# Tuning a nanobody against Salibacterium salarium thioredoxin

Target thioredoxin: MNEIDSDGFKNQSQGSTAVVFFYTPLCGTCKLAQQMMEHVEKIYDGFLFYKANINQVPDVAKKEKIESVPCLKLYKNGQVMETIYAFHSIPSLLKKLHPSLKQFIKTNK

Starting nanobody: QVQLVESGGGLVQAGGSLRLSCAASGFTIEEGLIAWYRQAPGKEREWVAAIVPLFDIKKYADSVKGRFTISRDNAKNTVYLQMNSLKPEDTAVYYCYVMDSGPYWGQGTQVTVSA

The two are predicted to dock like this:
Amino acid sequence: MNEIDSDGFKNQSQGSTAVVFFYTPLCGTCKLAQQMMEHVEKIYDGFLFYKANINQVPDVAKKEKIESVPCLKLYKNGQVMETIYAFHSIPSLLKKLHPSLKQFIKTNK
Amino acid sequence: QVQLVESGGGLVQAGGSLRLSCAASGFTIEEGLIAWYRQAPGKEREWVAAIVPLFDIKKYADSVKGRFTISRDNAKNTVYLQMNSLKPEDTAVYYCYVMDSGPYWGQGTQVTVSA
Repeated sequence: MNEIDSDGFKNQSQGSTAVVFFYTPLCGTCKLAQQMMEHVEKIYDGFLFYKANINQVPDVAKKEKIESVPCLKLYKNGQVMETIYAFHSIPSLLKKLHPSLKQFIKTNK
Repeated sequence: QVQLVESGGGLVQAGGSLRLSCAASGFTIEEGLIAWYRQAPGKEREWVAAIVPLFDIKKYADSVKGRFTISRDNAKNTVYLQMNSLKPEDTAVYYCYVMDSGPYWGQGTQVTVSA
């Protein structure tokens, strides 16, 4: 996942589809959640997943009402489609994300 | 408790085929993401293939695309890796992997491809 700053967040969240993972470096649970997202990212080719350190983007964290980390937000056409705080399993994440992201699966069969 | 047991490794000549199995317990593969990784001596563990049975998603690393096929049998709670057109570069320990509430690894199965 690519690190994103406040300007990058504004550009990507207003685009067609974006997934942003909010974290802090000292968050132990964020490390496991990030590992889950690395596997999820591999599923959706031609689609970029972003990460944002909320200590470096406090304006974004406030505007997006990030209550805790880890947090994942799915944006589609400038609107928040999903806000996820519970990283229980990859299948539970995919059940929420896949309806919006299934068009980004590279076909190489 | 999640347990993963790989089998089907062995010695094979280049151009040959092997089928690996990953039998899972304590985890329902139909509801999961299951991956194969491999580690050659002196190298980092690398991702090979993954399957998400619920959405019928199959993904492959570029180095194995077209040669390896991942599949499953939900009734046996088992994932397979069919490896065709094997090369000496495919020599490694192959690990089954599940990311559920945390990472779970199998013990690995050795695949050796002779020239």

The site is mostly helical. One target stretch presents Leu32, Gln35, Met36, His39, Lys42 and Ile43, and another presents Ile90, Pro91, Leu94, Lys95 and His98. The nanobody covers them with its three CDRs and several framework residues. Numbering is sequential along each chain, not an antibody scheme.

All structures and binding outcomes here are computed, not measured. Each design is built on, and compared with, the best so far: the current lead.

## Lys59 to Tyr

Here's what Lys59 to Tyr does: it raises predicted affinity. In CDR2, Lys59 packs against target Ile43 and forms a salt bridge with Asp45. Tyrosine gives up the bridge but keeps Ile43, adds packing on Lys42 and hydrogen-bonds to His39.

Elsewhere, binder Phe55 gains target Pro91, while binder Tyr97 and Met99 lose their hold on His39 and Leu32, respectively. A broad ring against the helix is probably worth more than an exposed charge pair. This becomes the current lead.

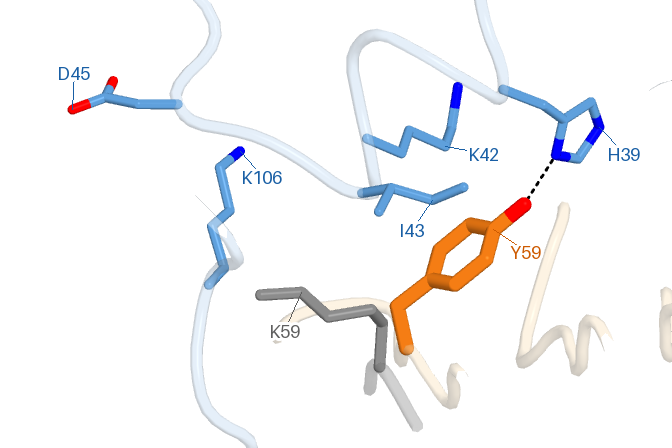
Lys59 to Tyr, with the old side chain gray, the new one orange, and target residues including His39, Lys42, Ile43 and Asp45 blue. Throughout, dashed lines are the polar contacts of just the one model drawn; some don't hold up in repeat predictions, and the text doesn't count them.

## Met99 to Val

The Met99 to Val variant is predicted to bind far worse. Methionine reaches from CDR3 to target Gln35, Met36 and Ile90, whereas the variant has no reliable docked structure. Valine, short and branched near the backbone, may be unable to fill that space. Met99 stays.

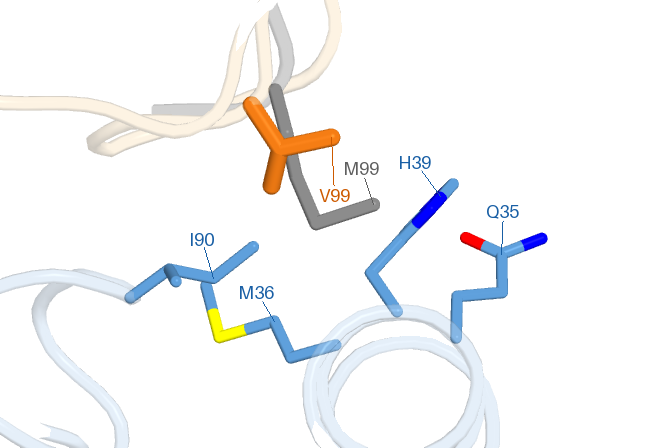
Met99 to Val, with target Gln35, Met36, His39 and Ile90.

## Glu31 to Ile

Under Glu31 to Ile, the modelled interface is about as strong as before. Both side chains only graze target Pro91, suggesting that this CDR1 charge contributes little in the current lead. The substitution is not kept.

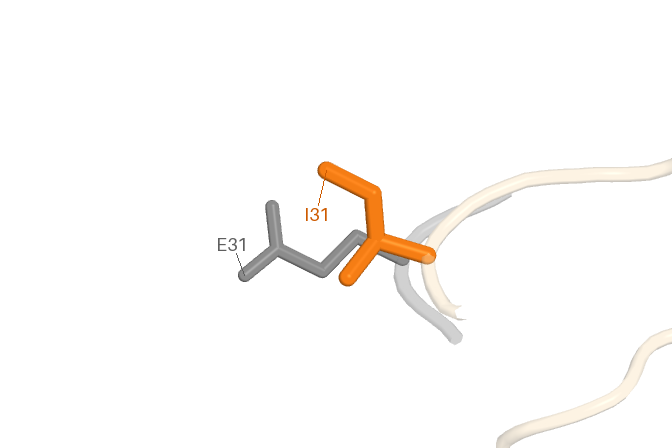
Glu31 to Ile, with no target residue close enough to draw.

## Ile57 to Val and Tyr97 to Met

Swapping in Ile57 to Val and Tyr97 to Met leaves a far weaker predicted binder. In the current lead, Ile57 of CDR2 rests on target Ile43 and Tyr97 of CDR3 skims His39. The variant cannot be placed with confidence. Trimming a hydrophobic contact or removing the ring could be responsible, and both substitutions are dropped.

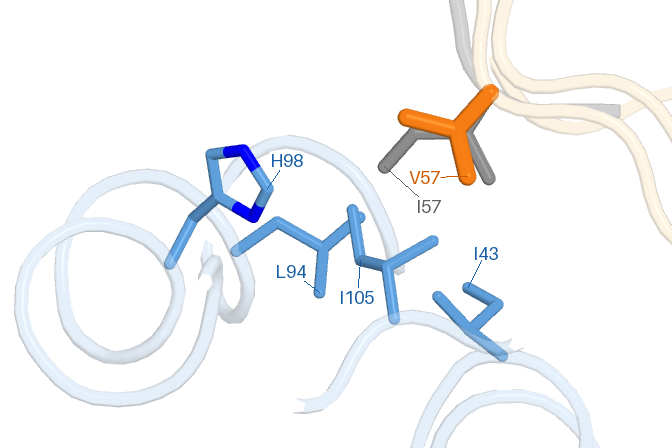
Ile57 to Val laid onto the earlier pose, with target Ile43, Leu94, His98 and Ile105.

## Met99 to Leu and Asp100 to Leu

In the model, Met99 to Leu with Asp100 to Leu appears to boost binding. Leu99 keeps target Met36 and Ile90 but lets go of Gln35. Asp100 packs on target Ser89 and hydrogen-bonds to the Ile90 backbone, while Leu100 only brushes Met36, His88 and Ser89.

Fewer close contacts don't explain a gain. Perhaps leucine fills position 99 where valine could not, or shedding a charge helps beside a greasy patch. The pair enters the current lead, with the credit unresolved.

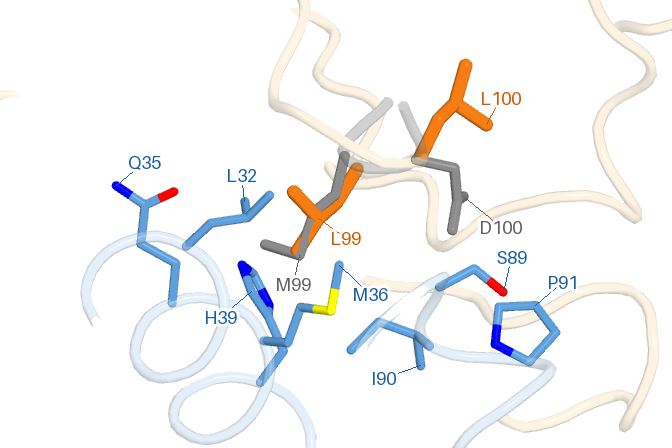
Met99 to Leu and Asp100 to Leu, with target residues including Gln35, Met36, Ser89 and Ile90.

## Glu31 to Leu and Phe55 to Trp

Glu31 to Leu with Phe55 to Trp sharply lowers predicted affinity. Position 31 stays marginal. In CDR2, Phe55 lies against target Pro91, Leu94, Lys95 and His98. Tryptophan loses His98 but hydrogen-bonds to the Pro91 backbone, and binder Leu54 now packs on Pro91.

Those contacts hardly account for so large a drop. Since position 31 tolerated isoleucine, the bulky indole is the likelier culprit, though it isn't tested alone. Neither is kept.

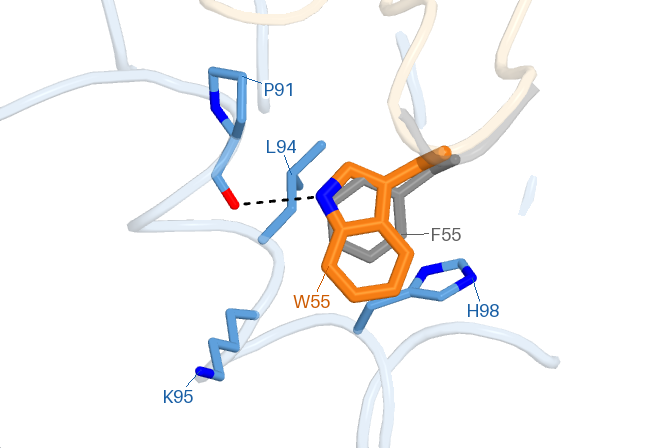
Phe55 to Trp, with target Pro91, Leu94, Lys95 and His98.

## Tyr59 to Lys and Ser101 to Phe

The variant with Tyr59 to Lys and Ser101 to Phe is expected to bind much worse, and it yields no dependable pose. It removes the tyrosine that packs on target Lys42 and Ile43 and bonds to the His39 backbone. It also puts a large ring where CDR3's Ser101 lightly meets target Leu32, Met36 and His88.

Reversing the earlier gain probably hurts, but the starting nanobody docks with Lys59, so crowding at 101 may contribute. The current lead stands.

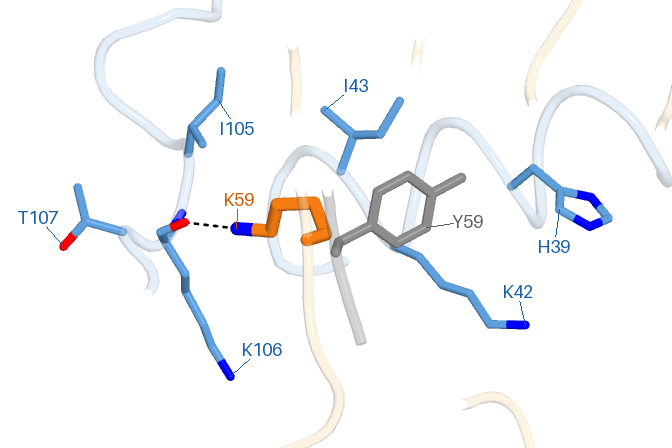
Tyr59 to Lys, with target residues including His39, Lys42 and Ile43.

## Ile57 to Lys

Under Ile57 to Lys, the predicted interface becomes far weaker. Isoleucine packs on target Ile43, and with lysine no convincing complex emerges. This single substitution suggests that the spot needs a compact hydrophobic side chain and accommodates a charge poorly. Ile57 stays.

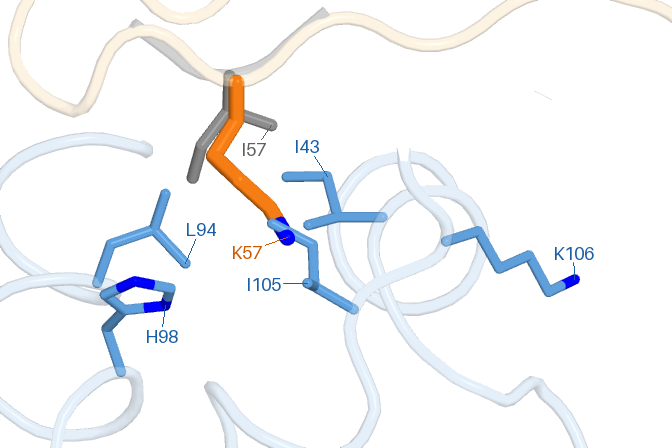
Ile57 to Lys laid onto the earlier pose, with target residues including Ile43, Leu94 and Ile105.

## Glu31 to Gln and Ile57 to Tyr

Swapping in Glu31 to Gln and Ile57 to Tyr gives a weaker predicted binder. Gln31 remains peripheral. Tyr57 keeps target Ile43 and adds Ile105, and binder Tyr60 picks up target Lys109. The added contacts don't explain the loss, though the ring may fit less comfortably than isoleucine. Both substitutions are discarded.

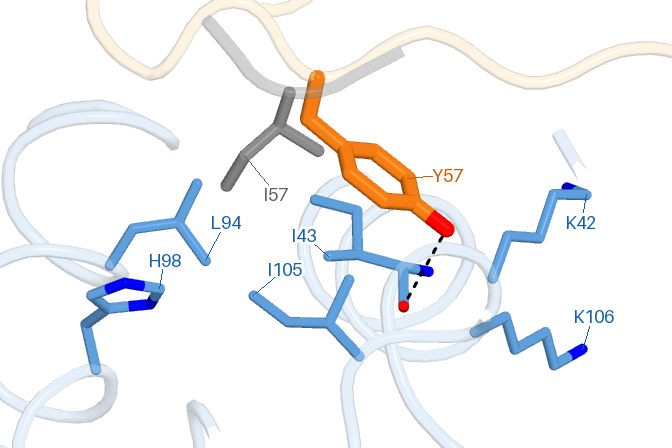
Ile57 to Tyr, with target residues including Ile43, His98 and Ile105.

## Leu54 to Met and Phe55 to Tyr

Leu54 to Met with Phe55 to Tyr appears neutral in the model. Met54 packs on target Pro91, which leucine only grazes. Tyr55 keeps Pro91 and Leu94, trading its packing on Lys95 and His98 for hydrogen bonds to the Pro91 and Lys95 backbones.

Gains and losses may cancel. Losing His98 is tolerated here, so that alone probably doesn't explain the tryptophan result. The current lead is unchanged.

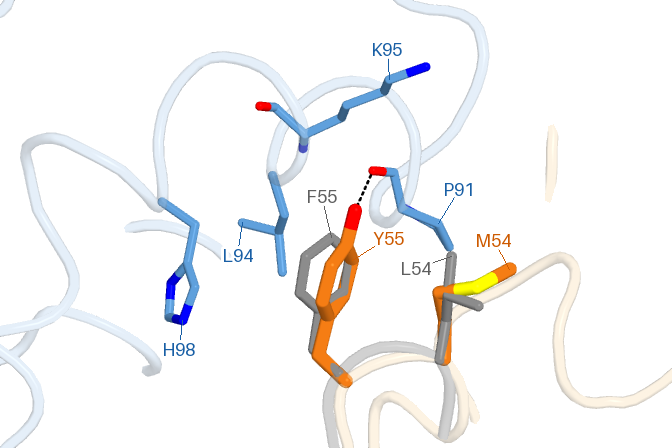
Phe55 to Tyr and Leu54 to Met, with target Pro91, Leu94, Lys95 and His98.

## Glu31 to Asp and Tyr59 to Phe

Here's what Glu31 to Asp with Tyr59 to Phe does: it leaves predicted affinity about the same. Asp31 still just skims target Ser89 and Pro91. Phe59 cannot hydrogen-bond to His39 but retains Lys42 and Ile43, while binder Leu99 shifts from target Ile90 to Gln35. The ring at 59 therefore seems more important than its hydroxyl. Neither substitution is adopted.

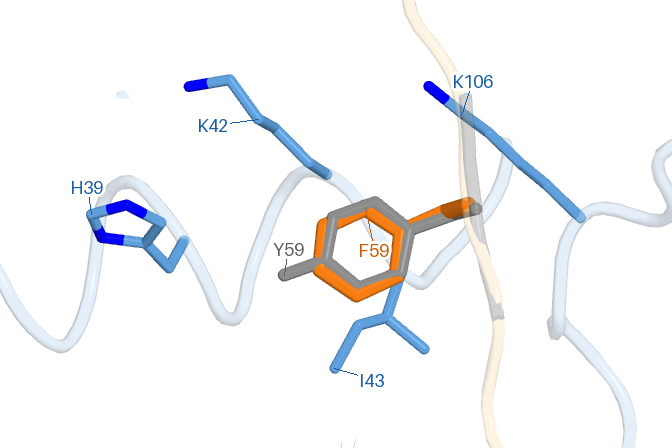
Tyr59 to Phe, with target His39, Lys42, Ile43 and Lys106.

## Val52 to Ile and Tyr59 to Lys

The variant with Val52 to Ile and Tyr59 to Lys is predicted to bind far worse, with no trustworthy pose. Val52 in CDR2 sits against target Leu94, where an extra carbon might crowd the fit. Losing the ring on target Lys42 and Ile43 is again a suspect, but the effects can't be separated. Both are dropped.

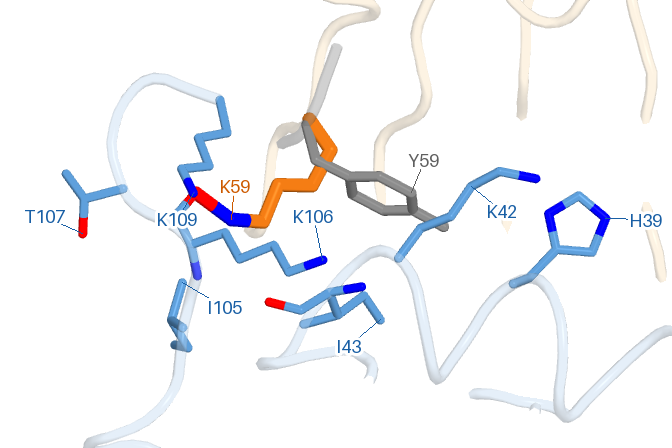
Tyr59 to Lys, with target residues including His39, Lys42, Ile43 and Ile105.

## Lys58 to Tyr and Gly102 to Ser

Under Lys58 to Tyr and Gly102 to Ser, the modelled interface becomes stronger. Lys58 of CDR2 hardly reaches target loop residue Asn108, whereas Tyr58 packs against it and adds a hydrogen bond through the backbone. In CDR3, Ser102 only grazes target Leu32, as glycine does. Binder Val52 loses target Leu94.

The Asn108 contact is the visible gain, though serine could also steady CDR3. Both join the current lead.

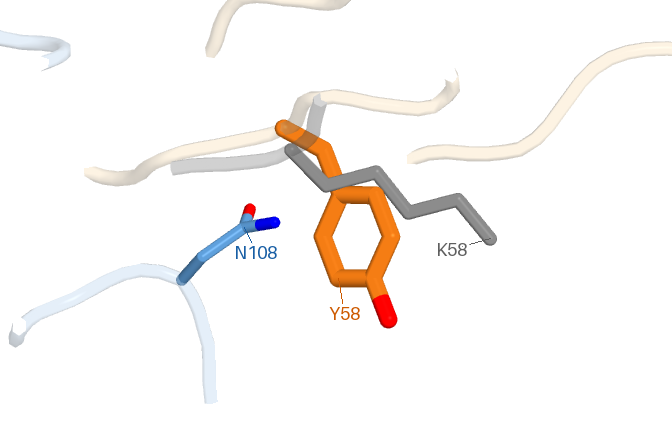
Lys58 to Tyr, with target Asn108.

## Thr28 to Ser and Pro53 to Gln

Swapping in Thr28 to Ser and Pro53 to Gln leaves a much weaker predicted binder. Neither position touches the target consistently, before or after, yet binder Tyr58 loses its packing on target Asn108. Direct contacts explain little here. Proline restricts the backbone, so replacing it may loosen CDR2. The pair is not kept.

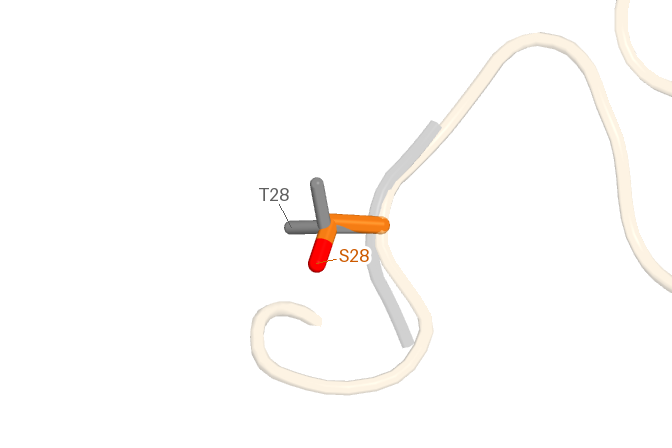
Thr28 to Ser, with no target residue close enough to draw.

## Gly32 to Phe and Val52 to Glu

In the model, Gly32 to Phe with Val52 to Glu appears to compromise binding severely, leaving no credible pose. Binder Gly32 lies just within reach of target Pro91, and Val52 now packs on Ile90. A ring could clash at the first spot, and a carboxylate suits the hydrophobic second spot poorly. Neither carries forward.

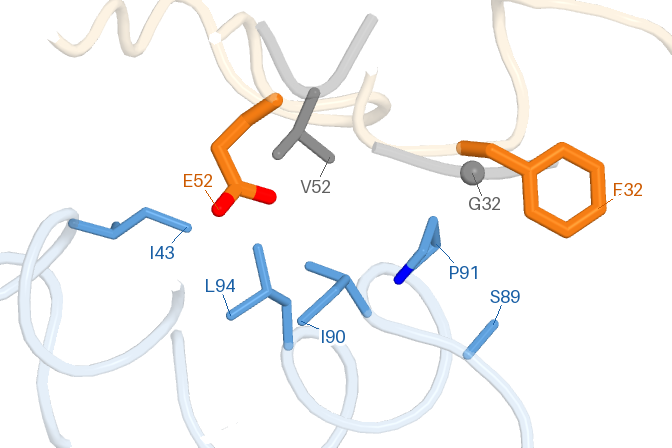
Val52 to Glu and Gly32 to Phe laid onto the earlier pose, with target residues including Ile90, Pro91 and Leu94.

## Leu33 to Asn and Ser101 to Pro

Leu33 to Asn with Ser101 to Pro greatly lowers predicted affinity, and the docking becomes uncertain. Leu33 in CDR1 spans target His39 and Ile90, which polar asparagine would probably cover poorly. Ser101 makes only glancing contacts, but proline could distort CDR3. The current lead stays.

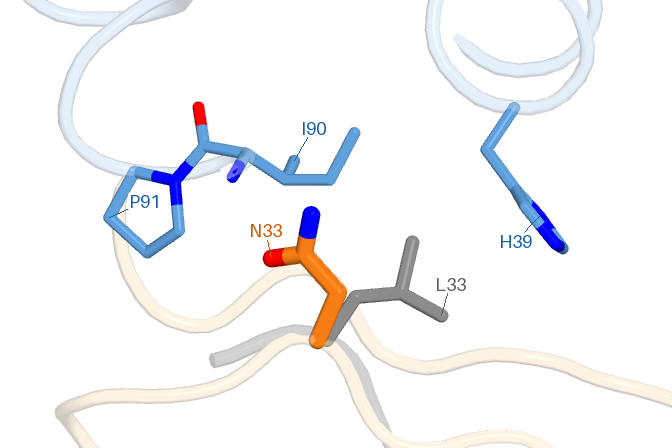
Leu33 to Asn laid onto the earlier pose, with target His39, Ile90 and Pro91.

## What this target wants

The best design carries Lys58 to Tyr, Lys59 to Tyr, Met99 to Leu, Asp100 to Leu and Gly102 to Ser. It is predicted to bind far better than the start, with a confidently modelled interface.

Final nanobody: QVQLVESGGGLVQAGGSLRLSCAASGFTIEEGLIAWYRQAPGKEREWVAAIVPLFDIYYYADSVKGRFTISRDNAKNTVYLQMNSLKPEDTAVYYCYVLLSSPYWGQGTQVTVSA

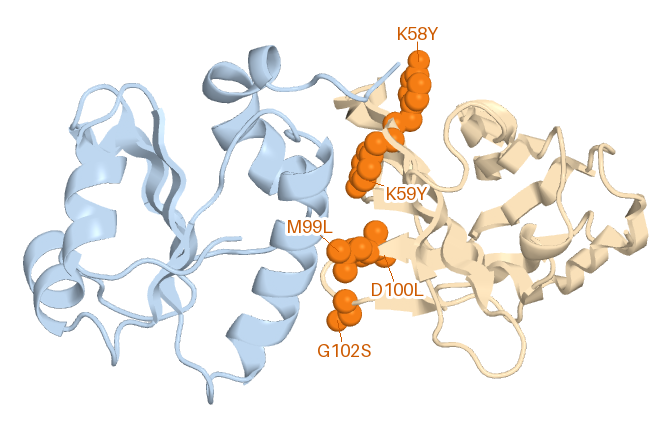
The final complex, with the target pale blue, the binder pale orange and the side chains that differ from the start as orange spheres.

The predictions favor a hydrophobic center, with binder Leu33, Val52 and Leu99 around target Ile90, and binder Ile57 against target Ile43 and Ile105. Position 99 seems to need more reach than valine offers.

Around that center, they favor aromatic rings: Phe or Tyr at 59 on target Lys42 and Ile43, a single ring at 55 on Pro91 and Leu94, and probably Tyr58 on Asn108. In the framework, binder Tyr37 hydrogen-bonds to target His39 and Trp47 packs on Lys42. Position 31 looks permissive.

The clearest things to avoid are lysine at 57 and valine at 99. Paired substitutions also caution against lysine at 59, tryptophan at 55, polar side chains at 33 or 52, and disturbing the binder's Gly32, Pro53 or Ser101.